The target is dTDP-4-dehydrorhamnose reductase.

Target sequence: MKTILMTGLTGTLGPKVAKQFSQRGWHVVEWNHHQVAPDNEQDSNTFWQSQTIDAVCHMAMGSEEWAAWLAKRCAEQKIPYLFVSTAMVFDAEVDGPYGIFNERNTKDDYGLYKVRCEDAIWQVNPDAMIARIGWQIHDEAVGNNMLTHLERQHHEEGVISASQSWYPATSHMDDTAIGFLQLIERNEPGLYHLDSNASERLSFYELVCLLKDYYNKDWNVVANEDYQHDQRLQDERVGLPPLSARFGKPKS

Starting binder sequence: MRYRKVEIPPGYREFMRGLLEKAGIDADPDELFFRNDDDDDGRYVFVDEDGKPIDLEKLLREYPDVI

In silico complex, binder last:
């Protein structure tokens, strides 16, 4: 039985990813940052040495030092390392969609943090995998979840205003989780863009209308132009199921 | 420094909402997101009610499970 170390298991996406790996026979070990502080070198080394680890999926936030530390451990043991990065490495000053060779032009502290993580990982582990993802969707509207946002907006405002000029990078969390499992099992080094909207090119307005129908919501949805960005992530080598495979086709 | 309020990307807004809640900061991310107009590179920044930049990297280290 193979063991995978995961970070971020008390978040929203992490539990969905852990479930997919467990269903495929992996034993999932949690890095709990409250018990093992990443910046404590001795505790980190002790924890790593106390485990038999066959792969790592790093989904938690933290520091580029922690991301690189994990990457280096994986390089030394020649085991798969998957780091979860973001579409926020791209700024709308240069519009998308974005391929794996596009320049990371973010001017935002979160995007810049992820850029530093990516760079630090490549310096210590050329065999790493980095997956850039967008905003995640899950049926249970809790946590960092597009449905949580939409339900809050509808509740607070009586209407959902959604841009028809924003094309988000987005996937259902279960599809993202299966994608991560496939990357880890294949263990082919490189940078990956994972986006269920890459080929569909739904605006956020069209996506919200699709989600309204799929989840049978009683939402008032109106279009706007308040945010303009083709934020889609493209990768011709790999792909998650398109949005229509999960949610059906938009109504005409 | 002169901070101009700008539109926060919706997915990033929900990420920041979660992070601010864990940090005990009772604020709307839409009210805290600015661009630094005194900087030629135009960096984005979260600024608290007192006009001080929020140290996002410190929050990411302290609350790593926001996603």
């Amino acid at each position: 039985m193979k063991t995978i170390l995961m970070t971020g298991l008390t978040g929203t996406l992490g539990p969905k990813v852990a479930k997919q790996f467990s269903q495929r026979g992996w034993h999932v070990v949690e890095w709990n940052h409250h018990q093992v502080a990443p910046d404590n070198e001795q505790d980190s080394n002790t924890f790593w040495q106390s485990q038999t680890i066959d792969a790592v999926c790093h989904m938690a936030m933290g520091s580029e030092e922690w991301a690189a530390w994990l990457a280096k451990r994986c390089a030394e043991q020649k085991i798969p390392y998957l780091f979860v990065s973001t579409a926020m490495v791209f700024d709308a000053e240069v519009d998308g969609p974005y391929g794996i060779f596009n320049e990371r032009n973010t001017k935002d502290d979160y995007g810049l943090y992820k850029v530093r993580c990516e760079d630090a990982i490549w310096q210590v582990n050329p065999d790493a995998m980095i997956a850039r993802i967008g905003w995640q969707i899950h049926d249970e509207a809790v946590g960092n979840n597009m449905l949580t946002h939409l339900e809050r907006q509808h509740h607070e405002e009586g209407v959902i205003s959604a841009s028809q000029s924003w094309y988000p990078a987005t996937s259902h969390m279960d599809d993202t989780a299966i994608g991560f499992l496939q990357l880890i099992e294949r263990n082919e080094p490189g940078l990956y863009h994972l986006d269920s909207n890459a080929s569909e090119r739904l605006s956020f307005y069209e996506l919200v209308c699709l989600l309204k129908d799929y989840y049978n919501k009683d939402w008032n949805v109106v279009a706007n132009e308040d945010y303009q960005h083709d934020q889609r992530l493209q990768d011709e080598r790999v792909g998650l199921p398109p949005l229509s495979a999960r949610f059906g086709k938009p109504k005409s | 420094m002169r901070y101009r309020k700008v539109e926060i990307p919706p997915g990033y807004r929900e990420f920041m909402r979660g992070l601010l809640e864990k940090a005990g900061i009772d604020a709307d991310p839409d009210e805290l997101f600015f661009r630094n107009d005194d900087d030629d590179d135009g960096r984005y920044v979260f600024v608290d009610e007192d006009g001080k930049p929020i140290d996002l990297e410190k929050l990411l280290r302290e609350y790593p499970d926001v996603i």

Every structure and every change in binding described here is a computed prediction, not a measurement.

Round 1 makes the replacement Y12→M in the binder's first helix, and predicted affinity decreases sharply. In the starting design, which serves as the baseline, Y12 rests against target M88, D108 and Y110 and hydrogen bonds to D108. Methionine still reaches M88 and Y110 but loses D108 altogether. A flexible hydrophobic chain seems a poor substitute for a ring tipped with a hydroxyl.

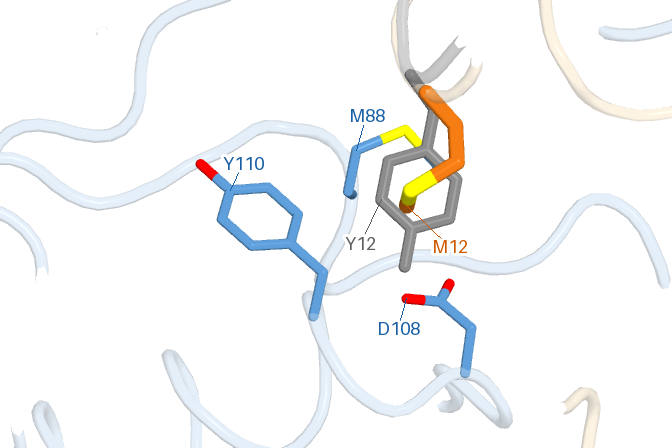
Y12→M is shown with target M88, D108 and Y110, with the old side chain gray, the new one orange and target residues blue. These views use one predicted model apiece and draw its polar contacts as dashes; some don't hold up in repeat predictions, and the text doesn't count them.

Round 2 tries D65→Y in the binder's C-terminal loop. The variant scores far below the baseline. D65 sits against target T10 and hydrogen bonds to both T10 and the backbone of G8, whereas with tyrosine the binder cannot be placed reliably. This target loop probably suits a small hydrogen bond acceptor better than a bulky ring.

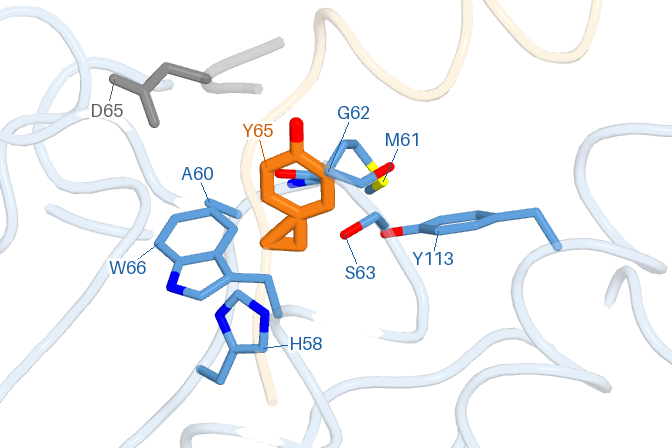
D65→Y is overlaid on the baseline pose, near target H58, M61, W66 and Y113.

In round 3 the same position receives D65→E, and predicted affinity again decreases steeply. The binder adopts a different pose, in which E65 lies against target R237 and the bonds to G8 and T10 are gone. Glutamate keeps the charge and adds only a methylene, so the short reach of aspartate appears to matter. D65 stays.

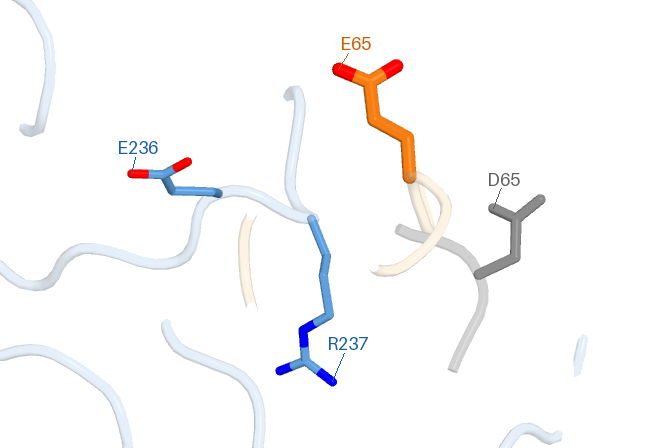
D65→E is shown near target E236 and R237, with the old binder overlaid on the variant's pose.

Round 4 combines two loop replacements, D40→G/Y44→R, and scores about level with the baseline. Binder position 40 has no lasting contact in either form. R44 keeps the tyrosine's backbone hydrogen bond and packing with target K107, and exchanges packing against D108 for salt bridges to D91 and D108. Elsewhere, binder P9 gains target W166 while binder P10 loses target Y227. The gains and losses may cancel, and neither replacement is kept.

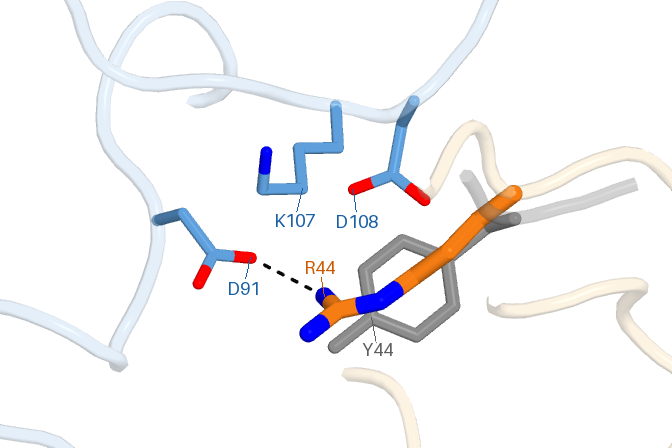
Y44→R is shown with target D91, K107 and D108.

Round 5 changes the binder's C-terminal residue with I67→K, which brings a large decrease in predicted affinity. Isoleucine leans on target M61 while its backbone hydrogen bonds to that of T12. With lysine the binder sits differently, and K67 only grazes target E188. A charged side chain is plausibly a poor partner for the nonpolar methionine.

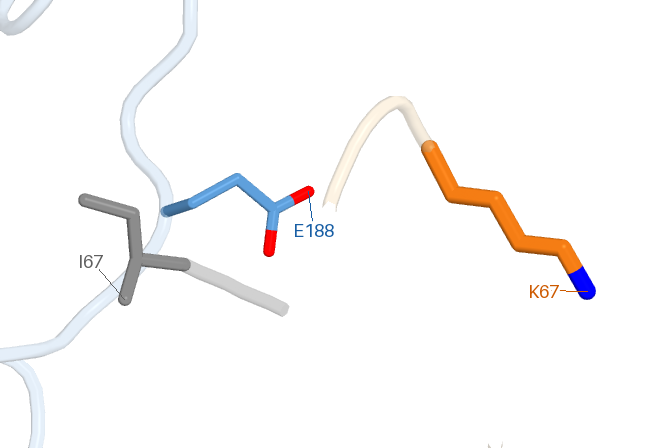
I67→K is shown near target E188, with the old binder overlaid on the variant's pose.

Round 6 pairs a first-helix replacement with one in a loop, E14→Q/F46→I, and predicted affinity increases. E14 lies against target W135 and H149, with a hydrogen bond to H149 and a salt bridge to R152. Q14 instead nestles against W135 and N144, hydrogen bonding to W135 and to the backbones of G143 and N145. An amide can donate hydrogen bonds as well as accept them, which may suit this target loop better than a carboxylate does.

Binder I46 just brushes target D109, where F46 has no steady partner. Binder Y44 also gains a hydrogen bond to target D91, and binder P9 picks up target W166 as P10 lets go of Y227. The contacts suggest glutamine as the main contributor, but the two replacements are not tested apart. Both enter the new baseline.

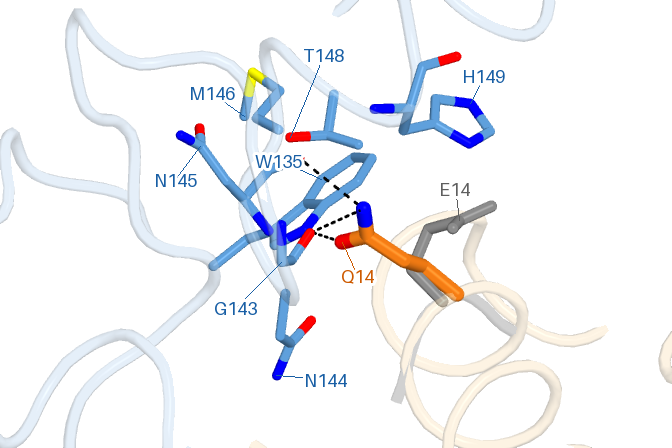
E14→Q is shown with target W135, G143, N144, N145 and H149.

Round 7 applies R61→P/P64→I, and the result scores far below the baseline. R61, in the binder's second helix, touches target S63 and forms salt bridges with E64 and E65. Binder P64, in the following loop, fits against target H33 and M61 and shares a backbone hydrogen bond with M61. The variant has no trustworthy pose. Proline may disturb the helix at 61, and its removal may loosen the loop at 64, but the effects cannot be separated.

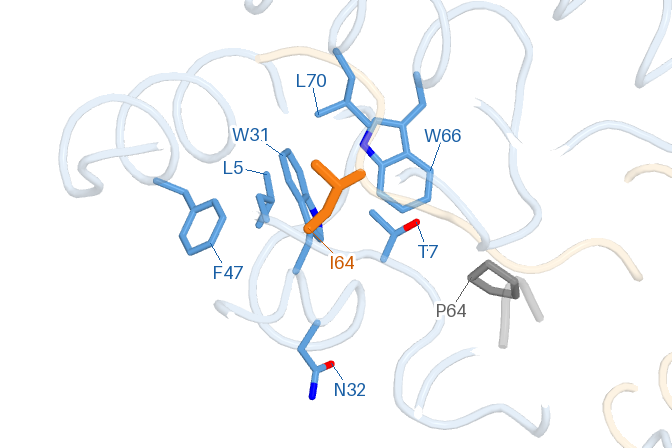
P64→I is overlaid on the baseline pose, with target residues including T7, W31, N32 and W66.

Round 8 puts R35→L in the binder's second strand, leaving predicted affinity essentially unchanged. R35 lies near the similarly charged target K107, while leucine makes no persistent contact. A salt bridge also appears between binder D30 and target R152. Both changes look helpful, but these charges may be too exposed to solvent to count for much. The baseline keeps R35.

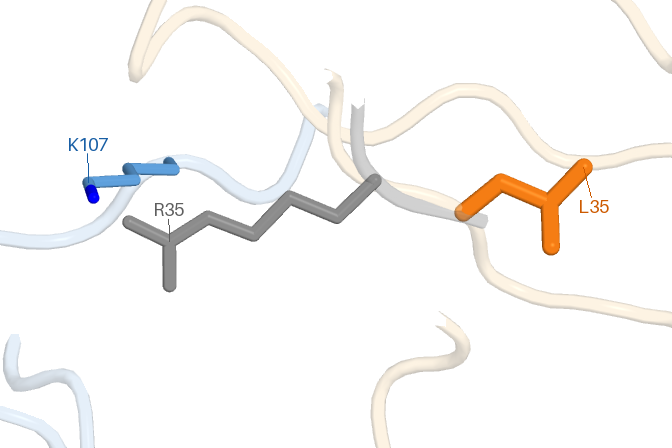
R35→L is shown beside target K107.

Round 9 introduces P9→S in the loop just before the binder's first helix. This design scores above the baseline. Serine lies against target W166 and Y227 just as proline does, so the contacts do not explain the gain. Serine often stabilizes the start of a helix and allows more backbone freedom than proline, and either property could help. S9 is carried forward into the baseline.

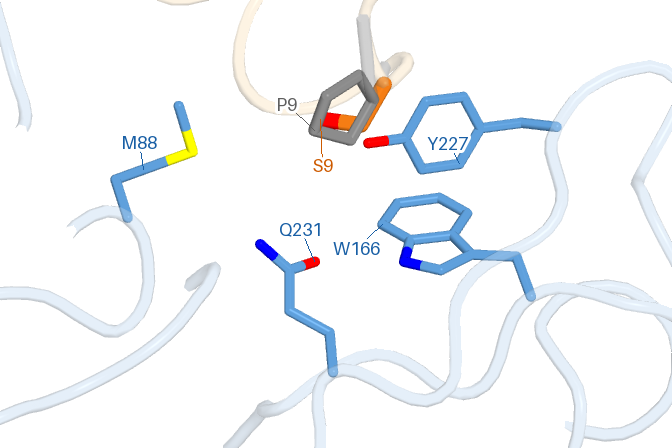
P9→S is shown with target M88, W166, Y227 and Q231.

With S9→G/Y44→R in round 10, predicted affinity decreases greatly, and no dependable pose emerges. Glycine removes the side chain that meets target W166 and Y227. Arginine replaces a tyrosine that now hydrogen bonds to target D91 as well as contacting K107 and D108. Since Y44→R is tolerated in round 4, suspicion falls on glycine, although that round has a different baseline and a different companion replacement.

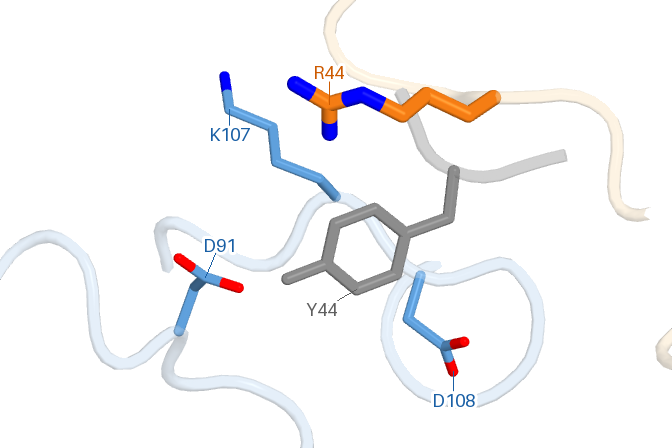
Y44→R is overlaid on the baseline pose, with target D91, K107 and D108.

Round 11 tests I8→L/V45→S, both in binder loops, and scores far below the baseline. I8 only skims target Y227 and V45 has no regular target partner, yet the variant cannot be positioned with confidence. Such sparse contacts do not account for the loss, which might arise within the binder's own fold.

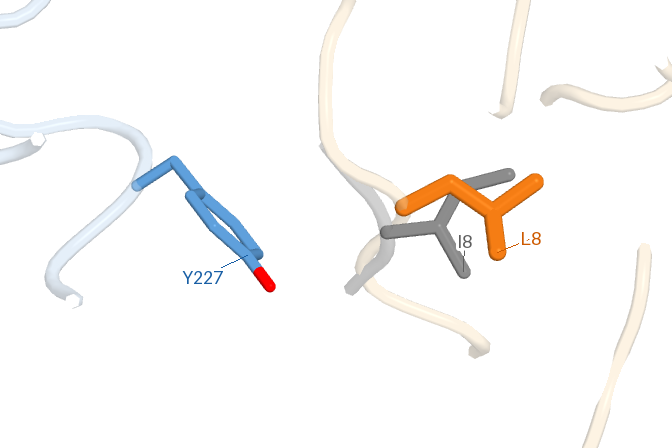
I8→L is overlaid on the baseline pose, beside target Y227.

Round 12 takes V45→S alone, and predicted affinity decreases sharply. Neither valine nor serine holds a contact with the target, so the cause is probably indirect. The branched, nonpolar valine may support the loop that presents its binder neighbor Y44. This replacement could by itself explain round 11, leaving the effect of I8→L unknown.

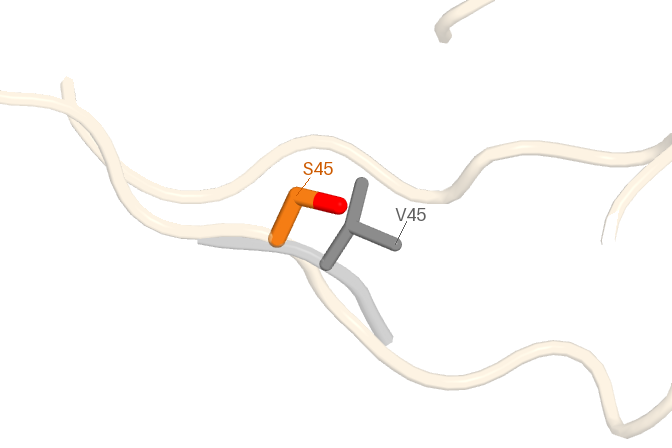
V45→S is shown with no target residue close enough to draw.

In round 13, I8→W scores far below the baseline. The isoleucine's light touch on target Y227 gives way to a complex with no reliable arrangement. Tryptophan could in principle stack on a tyrosine, but its bulk may instead crowd the binder loop leading into S9 and P10. I8 remains.

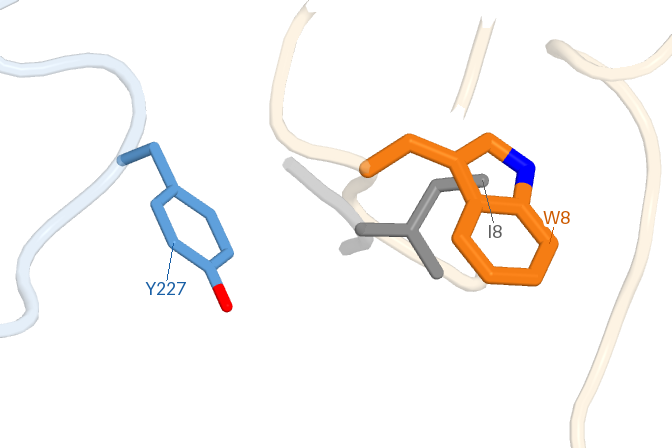
I8→W is overlaid on the baseline pose, next to target Y227.

Round 14 makes P10→E/I67→F, and the decrease in predicted affinity is large. P10, at the start of the binder's first helix, tucks against the rings of target W135, H149 and W166, while binder I67 engages target T12 and M61. The variant's placement is uncertain. Glutamate may bring an unwelcome charge among those rings, or phenylalanine may be too large beside M61, and this round cannot tell which matters.

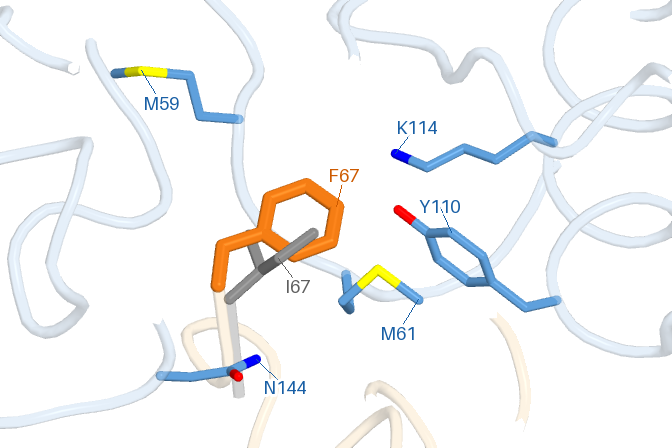
I67→F is shown with target M59, M61, Y110, K114 and N144.

Round 15 places F34→W in the binder's second strand. Predicted affinity holds about steady. Neither aromatic residue makes a sustained contact with the target, so the position seems to accept a larger ring without benefiting from it. The replacement is not adopted.

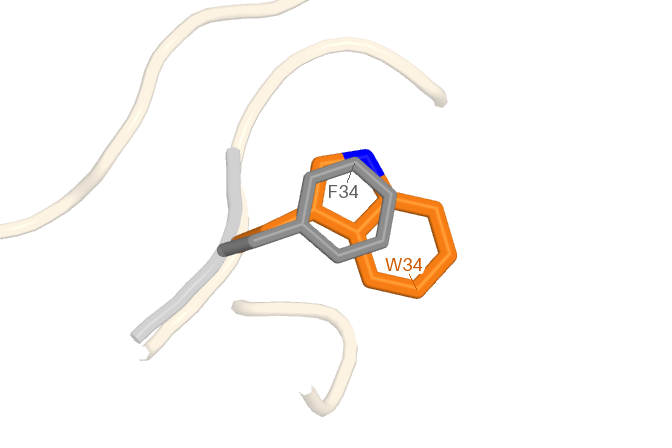
F34→W is shown with no target residue within drawing distance.

Round 16 joins S9→G/V45→S, and the pair scores far below the baseline. G9 loses target W166 and retains only a glancing contact with Y227, position 45 still has no steady partner, and binder Q14 gains contact with target H149. Because V45→S is so costly alone, the loss cannot be assigned to glycine, despite its thinner packing.

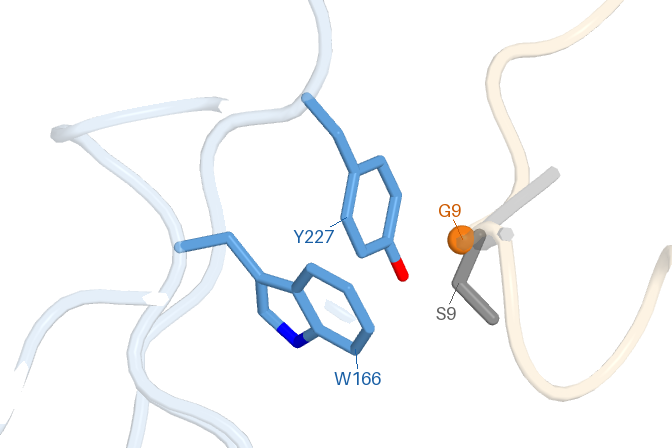
S9→G is shown with target W166 and Y227.

For Y12→M/G42→T in round 17, predicted affinity decreases steeply. As in round 1, M12 keeps target M88 and Y110 but gives up the packing and hydrogen bond with D108. Binder loop position 42 hardly reaches target K107 as either residue. Binder V66 gains a backbone hydrogen bond to target N144, while binder Q14 loses its bond to target G143. Losing the tyrosine is probably enough to explain the result, and the part played by threonine is unresolved.

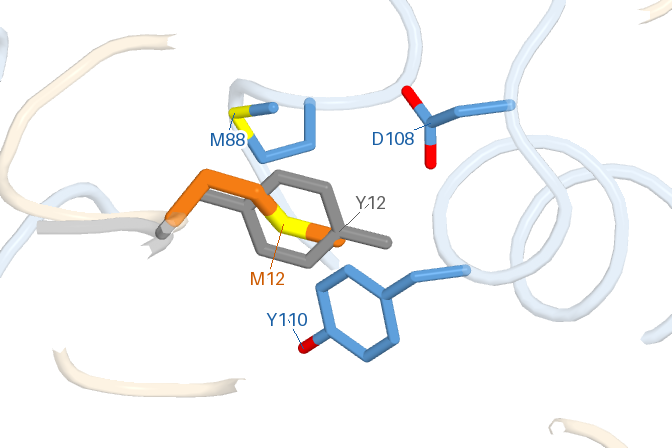
Y12→M is shown among target M88, D108 and Y110.

Round 18 tries I67→L, which scores about even with the baseline. Leucine preserves both the backbone hydrogen bond with target T12 and the packing against M61. Set beside the lysine of round 5, this suggests that aliphatic character matters more here than the exact branching. The baseline retains I67.

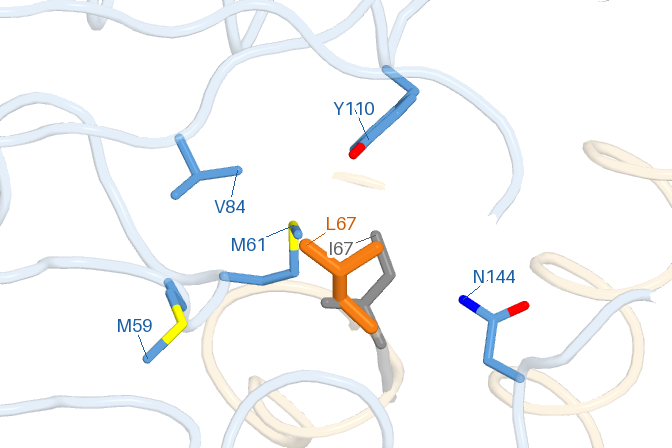
I67→L is shown with target M59, M61, V84, Y110 and N144.

The best design overall is the baseline set in round 9, carrying P9→S/E14→Q/F46→I. It scores far above the starting design, and its interface is predicted with confidence.

Final binder sequence: MRYRKVEISPGYRQFMRGLLEKAGIDADPDELFFRNDDDDDGRYVIVDEDGKPIDLEKLLREYPDVI

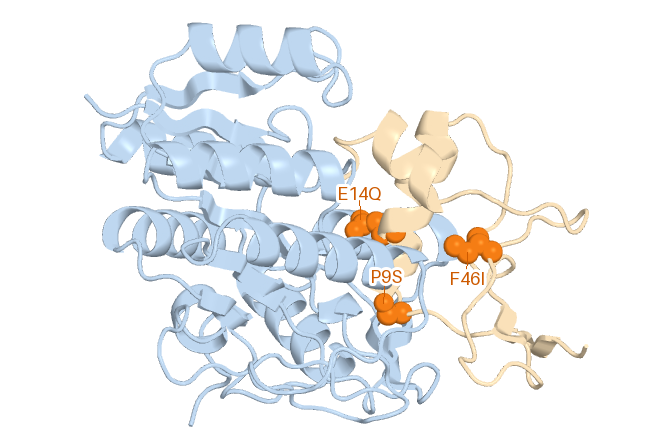
The whole final complex is shown with the target pale blue, the binder pale orange and the side chains that differ from the start as orange spheres.

Against this target, the predictions favor a binder whose first helix combines close packing with well-placed hydrogen bonds. At its start, the compact S9 and P10 meet the aromatic surface formed by target W135, H149, W166 and Y227. Binder position 12 prefers tyrosine, which covers target M88 and Y110 and bonds to D108, with binder F15 also resting on Y110. At binder position 14, a neutral amide that reaches target W135 and the backbones of G143 and N145 is favored, at least alongside I46.

Further along the binder, Y44 holds target D91, K107 and D108, while L56 and L60 supply nonpolar packing around target Y110. Binder E57 and R61 pair with target R116 and E65, respectively. In the binder's tail, the favored arrangement has P64 against target H33 and M61, a short aspartate at 65 bonding to target T10, and isoleucine or leucine at 67 against target M61.

The predictions argue against methionine at binder position 12, glutamate or tyrosine at 65, lysine at 67 and tryptophan at 8. Glycine at 9, glutamate at 10, proline at 61, isoleucine at 64 and phenylalanine at 67 are suspect, though each appears only in combination. The replacements tried at 34 and 35 make little difference, but a lack of target contact does not make a position free to change: valine at 45 is strongly favored over serine even though neither engages the target.